Client: The binder covers a pocket and its tryptophan-rich rim on alpha-ribazole phosphatase from Bacteroidales.

The target is: MKIYIVRHTAVGVNGVCYGQTDVPLKETFESEAEVVKQKLQDIQFDAVFSSPLSRAKRLAEYCGFTDIQLYDRLKELHFGDWEMKEWDRIDMEEWDKDWIRIPTPNGESFDQMYARVASFIDELVKKDYSSVVVFAHGGVINCFRVYFGQTDLQGAFDKLAEYGEILEFESN

The starting minibinder is: QRLTPRELMRAAYRQARPSRDSKTSEEVIEIFKSTLSSLLEENGYDADEELESQRFLPVFSILLFI

Structure prediction before any mutation:
């Protein structure tokens, strides 16, 4: 199975923790989304999946997909009480000691996020699909990189996909 | 008395963050690393040792791009 995963386009908020909060897209959405659409238009997908967050779902819709399967397990990291606060005003001292295992207040840790994304991939790779596309987020893409052995949890955030970037993974 | 490595990391984040609107993630990460290295040295730390031991890059990536 060939798995394509797409990071949403740029968002209209700056320097703010947003996680699972629905935030507006940047005014460049149509120009960014057109580039993604052009890259995907010659590929036939057996199924289309998306995070239900509008920044990912709207990109999938712009690309012309109509049968988009929404999965909460594909949402970005839940930052809980930190969401919509400015990053430089958040006290992260305890969390950054072990950000993999320590959840944010009323949020999730990275290993909790990985468990739900890995659960989605476990189900996906059992399907009889040839090619699929997933519209999601930077953190979700890093969970895919961990799942397919490109990095471990500790190294997952040494890289981050660009807005509108398309990554490919292959399951045997 | 002097600023801690974590306080210097936050200062480097604030200086690097504006570049995100015009630069790639890799370019912004390099600006952050360069800025933090300079701040660490100015404050009497061994920048190479602190960057390795404190693992600031994953936290910075999370703060900047998620």
């Amino acid at each position: 199975m060939k798995i394509y995963i797409v990071r949403h386009t740029a968002v209209g908020v700056n320097g703010v923790c947003y996680g699972q909060t629905d935030v507006p897209l940047k005014e460049t959405f149509e120009s960014e989304a057109e580039v993604v659409k052009q890259k995907l238009q010659d590929i036939q997908f057996d199924a289309v999946f998306s995070s239900p967050l509008s920044r990912a779902k709207r990109l999938a819709e712009y690309c012309g997909f109509t049968d988009i399967q929404l999965y909460d397990r594909l949402k970005e990291l839940h930052f809980g009480d930190w969401e919509m606060k400015e990053w430089d005003r958040i006290d992260m001292e305890e969390w950054d000691k072990d950000w993999i295992r320590i959840p944010t207040p009323n949020g999730e840790s990275f290993d909790q996020m990985y468990a739900r994304v890995a659960s989605f991939i476990d189900e996906l790779v059992k399907k009889d699909y040839s090619s699929v596309v997933v519209f999601a987020h930077g953190g979700v893409i890093n969970c895919f990189r961990v799942y397919f052995g490109q990095t471990d949890l500790q190294g997952a955030f040494d890289k981050l996909a660009e807005y509108g970037e398309i990554l490919e993974f292959e399951s045997n | 008395q002097r600023l801690t490595p974590r306080e210097l990391m936050r200062a480097a984040y604030r200086q690097a963050r504006p570049s995100r609107d015009s630069k790639t993630s890799e370019e912004v990460i390099e600006i952050f690393k360069s800025t933090l290295s300079s701040l660490l040295e100015e404050n009497g730390y061994d920048a190479d040792e602190e960057l390795e031991s404190q693992r600031f890059l994953p936290v910075f990536s999370i703060l900047l791009f998620i």

Consultant: Every structure and every change in binding here is a prediction, with no measurement behind it. Each step is compared with the reference, the best design so far. Mutated residues are the binder's, and the partners they touch are the target's.

Client: What about proline in place of Ser25, which hydrogen-bonds to target Glu162 through both backbone and side chain?

Consultant: It ranks worse, and its placement is uncertain. Proline has neither a hydroxyl nor a backbone NH, so it probably forfeits those bonds.

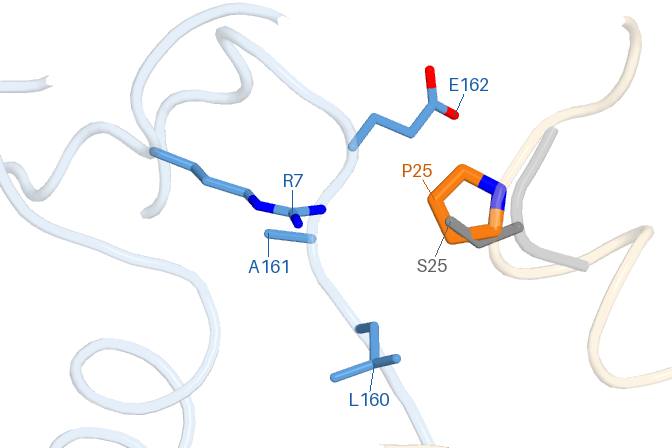
Proline (orange) in place of Ser25 (gray), with target Arg7, Leu160 and Glu162 in blue. Dashes in these pictures mark polar contacts in a single prediction; the discussion ignores those that don't recur across predictions.

Client: Leucine in place of Val59, and alanine in place of Ser61? Val59 rests on Trp95 and Asp96; Ser61 hydrogen-bonds to Phe157's backbone.

Consultant: The ranking hardly moves. Both keep their packing partners, and the bond that alanine loses appears dispensable in this pairing.

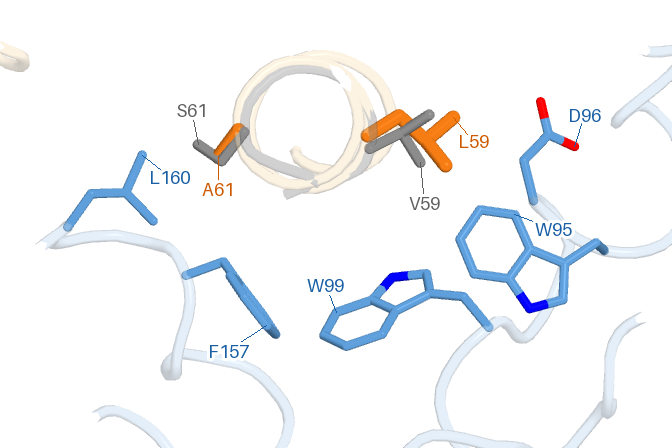
Leucine at 59 and alanine at 61, with target Trp95, Asp96 and Phe157.

Client: Aspartate in place of Arg55, tyrosine in place of Leu57 and tryptophan in place of Ser61? The originals touch Gln154, Asp158 and Phe157, respectively.

Consultant: That ranks worse, with no reliable binding geometry. Tryptophan may be too bulky there, but any of the three could be responsible.

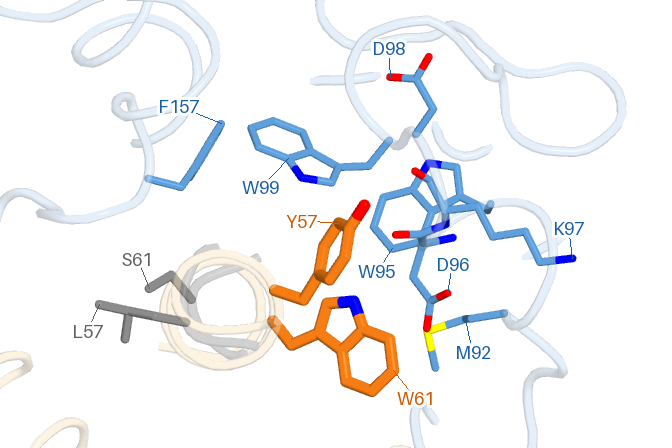
Tryptophan at 61 and tyrosine at 57, overlaid on the reference pose, with target Trp95, Trp99 and Phe157.

Client: Methionine in place of Tyr13, which grazes Gly15, Trp87 and Asp88?

Consultant: About level. Methionine finds no stable partner, suggesting that the ring contributes little in this design.

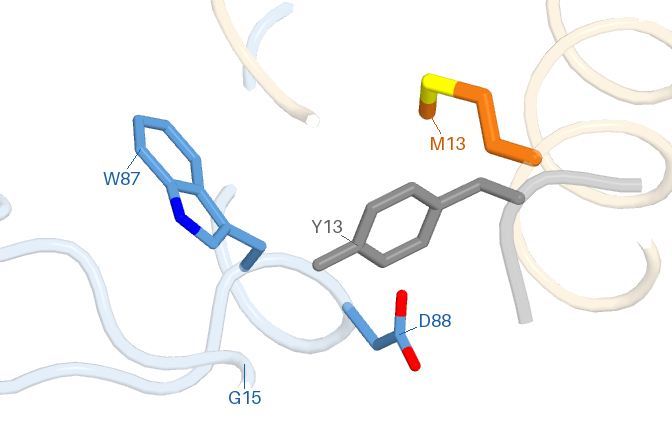
Methionine in place of Tyr13, with target Gly15, Trp87 and Asp88.

Client: Histidine in place of Leu57, beside Asp158, and methionine in place of Ile62, which nestles among Phe79, Trp95, Trp99 and Phe157?

Consultant: The pair ranks worse and cannot be placed with confidence. That aromatic cluster may prefer isoleucine's branched shape, though neither mutation is isolated.

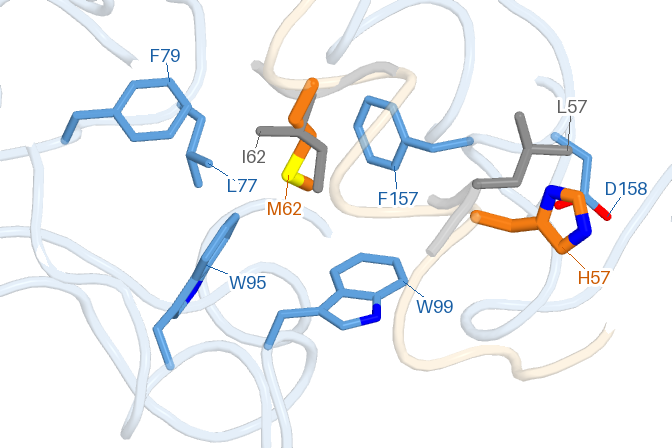
Methionine at 62 and histidine at 57, with target Phe79, Trp95, Trp99 and Asp158.

Client: Methionine in place of Tyr13 again, with glutamine in place of Ile66? That terminal isoleucine lies against Glu76, Phe79 and Phe157, its backbone bonded to Tyr18.

Consultant: It ranks about the same, so the starting design remains the reference. Glutamine hydrogen-bonds to the backbone of target Val16, Tyr18 and Gly19, but binder Arg6, Arg20 and Leu57 lose contacts, perhaps offsetting that.

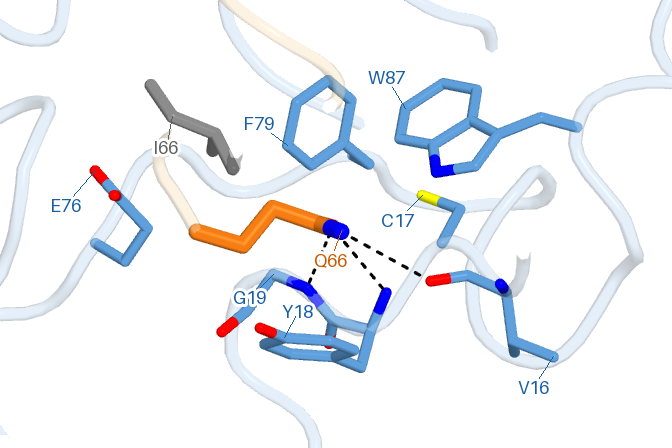
Glutamine in place of Ile66, with target Val16, Tyr18 and Gly19.

Client: Phenylalanine in place of Arg17, aspartate in place of Glu26 and serine in place of Phe65? Arg17 brushes Asn14, Gly15 and Asp88, and Glu26 skims Glu162. Phe65 leans on Leu160, its backbone bonded to Arg7.

Consultant: This ranks better, and all three enter the reference. Ser65 keeps those partners and adds a backbone bond to Gly138, while Phe17 and Asp26 stay peripheral. A small residue may let the fourth helix settle closer, although the credit belongs to the set.

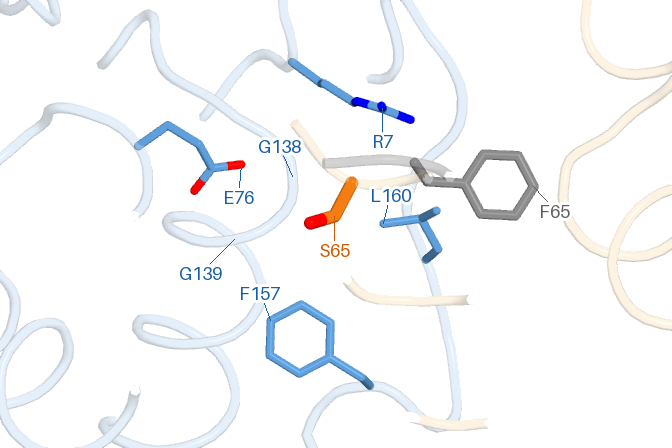
Serine in place of Phe65, with target Arg7, Gly138 and Leu160.

Client: Serine in place of both Arg6 and Thr24? Arg6 touches Glu93 and forms a salt bridge with Asp96; Thr24 just reaches Glu162.

Consultant: Together they rank worse. Both serines make only faint contact and the bridge disappears, but that does not establish the cause.

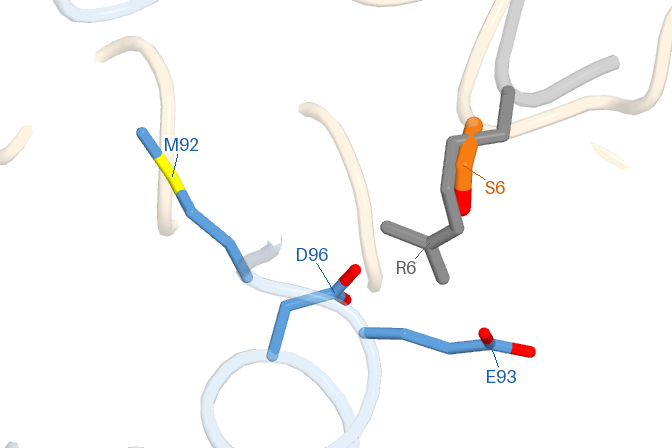
Serine in place of Arg6, with target Glu93 and Asp96.

Client: Proline in place of Leu63, which sits against Trp87?

Consultant: It ranks far worse, with no dependable pose. Proline probably distorts the fourth helix, which carries much of the interface.

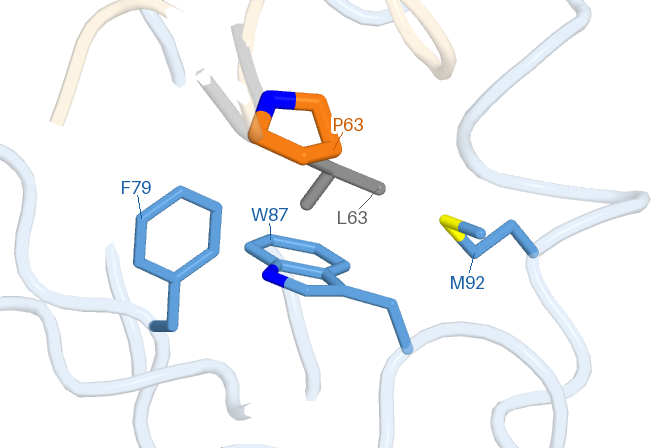
Proline in place of Leu63, with target Phe79, Trp87 and Met92.

Client: Glutamine in place of Ile66, by itself? Isoleucine now contacts Cys17, Tyr18, Glu76 and Phe79, with backbone bonds to Arg7 and Tyr18.

Consultant: Here it ranks better and is kept. Its amide bonds to the backbone of Val16, Tyr18 and Gly19, which a hydrocarbon cannot do, and its own backbone bonds to target His8 and Arg55. Ser65 may help it pay off now, though other positions also differ from the earlier attempt.

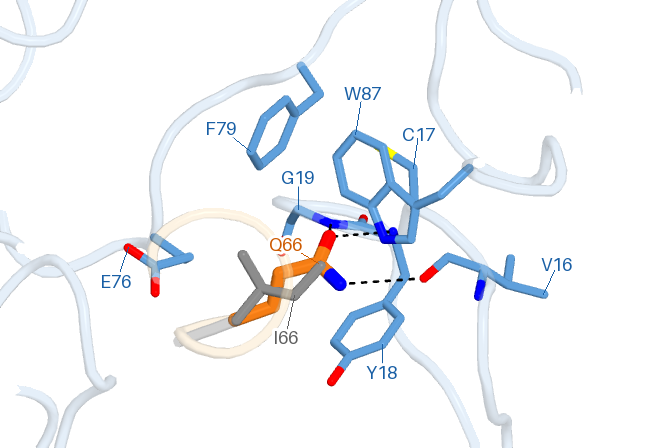
Glutamine in place of Ile66, with target Val16, Cys17, Tyr18 and Gly19.

Client: Histidine in place of Pro18, tyrosine in place of Asp21 and asparagine in place of Thr24? Pro18 grazes Asn14, Asp21's backbone bonds to Lys26, and Thr24 brushes Glu162.

Consultant: No real change. Asn24 settles against Glu162 while Tyr21 loses the Lys26 bond, possibly an even trade.

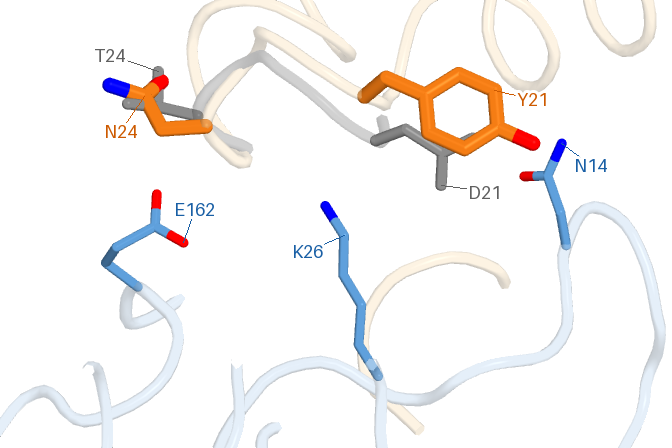
Tyrosine at 21 and asparagine at 24, with target Lys26 and Glu162.

Client: Glutamate in place of Arg6, reversing the charge that pairs with Asp96?

Consultant: It ranks level with the reference. Glutamate still touches Glu93 and now puts a like charge near Asp96, so that salt bridge seems to matter little.

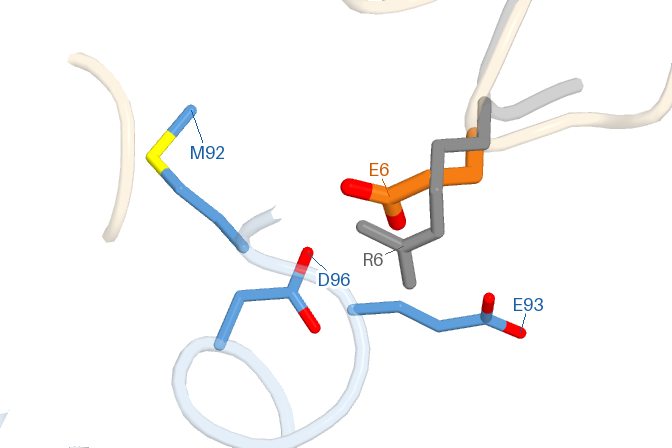
Glutamate in place of Arg6, with target Glu93 and Asp96.

Client: Valine in place of Leu63, now against Trp87 and Met92, and arginine in place of Gln66, which bonds to the Val16 to Gly19 loop?

Consultant: That combination ranks far worse. Valine falls short of Met92, and arginine loses glutamine's bonds to the loop. Either loss could contribute.

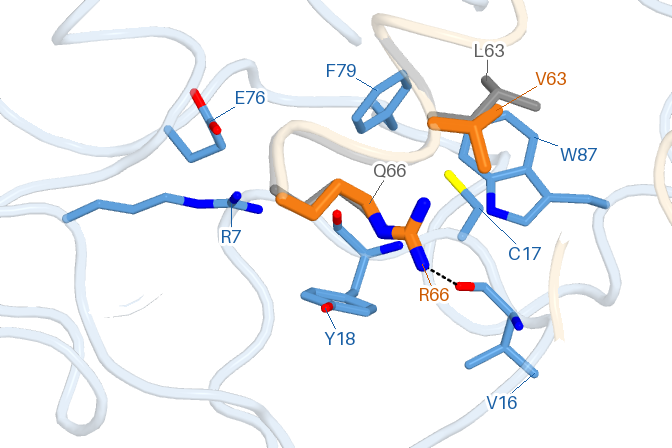
Arginine at 66 and valine at 63, with target Arg7, Tyr18 and Trp87.

Client: Aspartate in place of Phe17, glutamine in place of Ser25 and threonine in place of Ser65? Phe17 contacts Asn14, Gly15 and Trp87; the serines bond to Glu162 and Gly138, respectively.

Consultant: The design ranks far worse. Asp17 loses the ring's packing and Gln25 the side-chain bond to Glu162. Thr65 retains its Gly138 bond, so the other two are likelier culprits, though unproven.

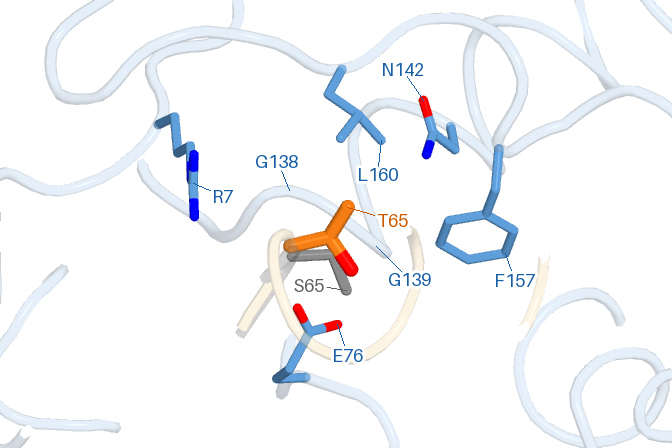
Threonine in place of Ser65, with target Gly138, Phe157 and Leu160.

Client: Lysine in place of Arg6, valine in place of Arg10 and histidine in place of Gln54? Arg6 pairs with Asp96, Arg10 skims Asp88, Ile90 and Asp91, and Gln54 has no lasting contact.

Consultant: These rank worse. Lys6 only grazes Met92, Val10 meets Asp88, and His54 stays unengaged. Binder Tyr13 and Phe17 lose some contacts, hinting that the first helix shifts.

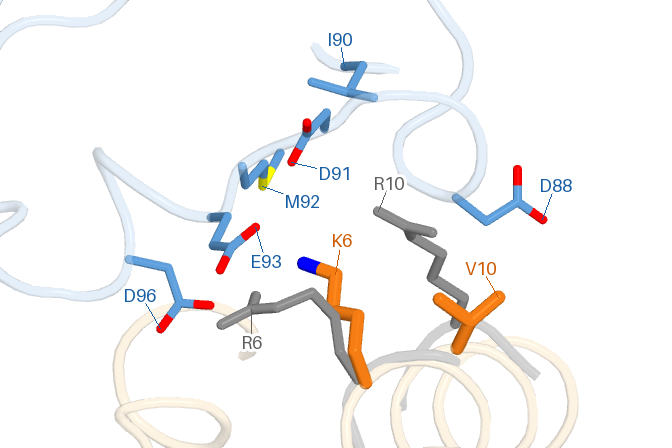
Lysine at 6 and valine at 10, with target Asp88, Met92 and Asp96.

Client: Tyrosine in place of both Arg55 and Ile62? Binder Arg55 currently lacks a steady partner, while Ile62 fills the target's aromatic cluster.

Consultant: This step ranks far worse. Tyr55 makes glancing contacts, and Tyr62 additionally reaches Leu77 and Phe110. Extra contact does not explain the drop; crowding or a buried hydroxyl might.

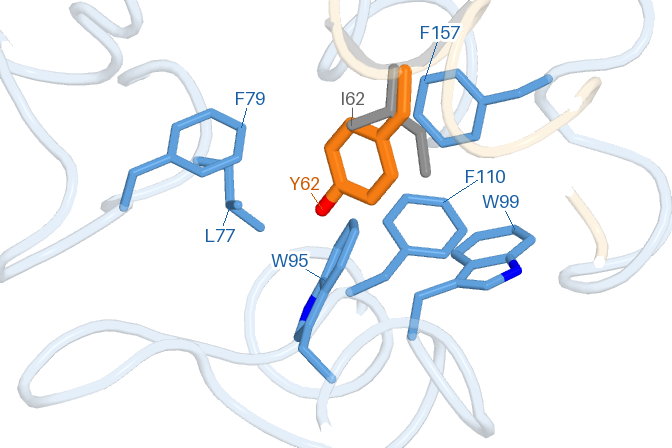
Tyrosine in place of Ile62, with target Leu77, Phe79, Trp95 and Phe110.

Client: Serine in place of Arg6, histidine in place of Ser25 and tryptophan in place of Gln66? Their partners include Asp96, Glu162 and the Val16 to Gly19 loop, respectively.

Consultant: Far worse than the reference. Ser6 loses contact, His25 gains partners, and Trp66 swaps the side-chain bonds to the loop for contacts around Glu76. Losing glutamine's bonds is a plausible cause, but is not isolated.

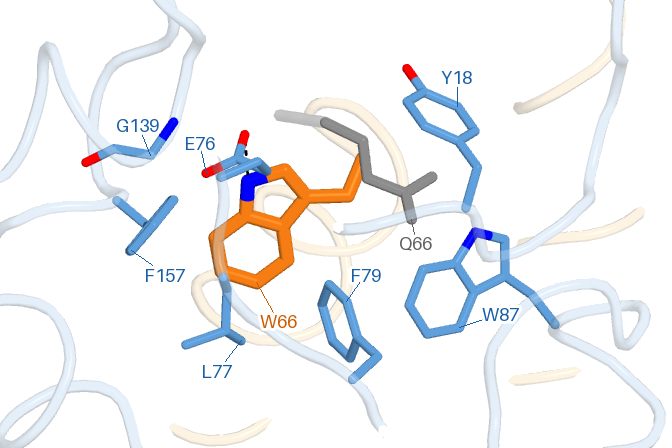
Tryptophan in place of Gln66, with target Tyr18, Glu76 and Phe79.

Client: Serine in place of Gln54, which has no stable partner, and methionine in place of Leu63, against Trp87 and Met92?

Consultant: The pair ranks better and becomes the reference. Met63 keeps both partners, Ser54 has none, and salt bridges appear from binder Arg10 to target Asp88 and binder Asp21 to target Lys26. Flexible methionine may fit more comfortably, though serine could help indirectly.

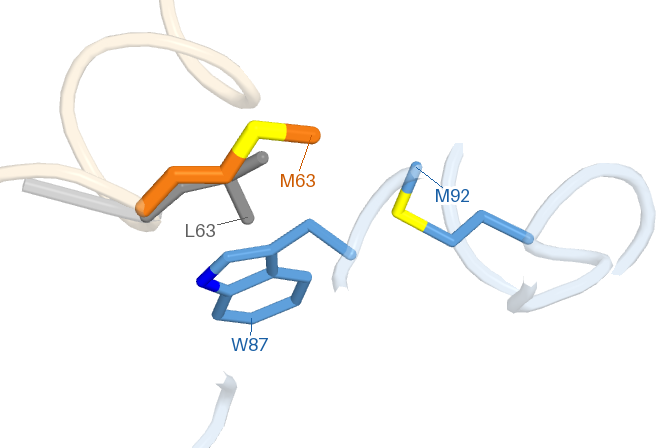
Methionine in place of Leu63, with target Trp87 and Met92.

Client: Which design is best overall?

Consultant: This one: QRLTPRELMRAAYRQAFPSRDSKTSDEVIEIFKSTLSSLLEENGYDADEELESSRFLPVFSIMLSQ

It carries Phe17, Asp26, Ser54, Met63, Ser65 and Gln66. It ranks far better than the start, with a confidently predicted interface.

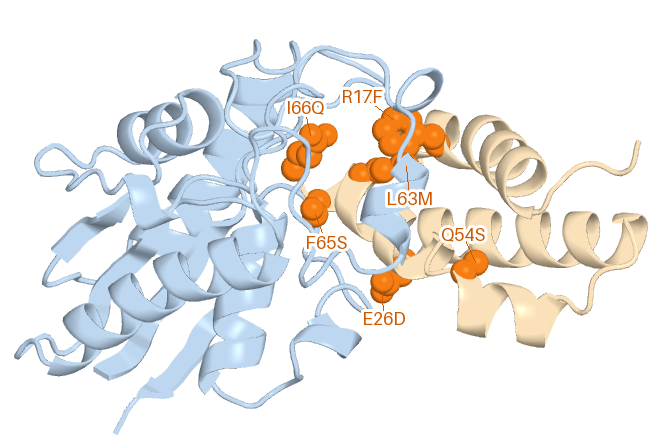
The final complex, with the target pale blue, the binder pale orange and the mutated side chains as orange spheres.

Client: What does this target want from a binder?

Consultant: The predictions favor a closely fitting fourth helix and tip. That means isoleucine at 62 within the aromatic cluster, a flexible hydrophobic residue at 63 against Trp87 and Met92, a small serine at 65 beside Gly138, and glutamine at 66 to bond with the loop backbone. Elsewhere, they favor serine at 25 for Glu162 and phenylalanine at 17 over Gly15. Among the retained mutations, only Gln66 shows its benefit alone, and that appears to depend on context.

They disfavor proline at 25 or 63 and, judging from combined mutations, tyrosine or methionine at 62 and arginine or tryptophan at 66. The charge at 6 seems unimportant. Matching the pocket's shape and hydrogen-bonding groups appears to count for more than simply adding contacts.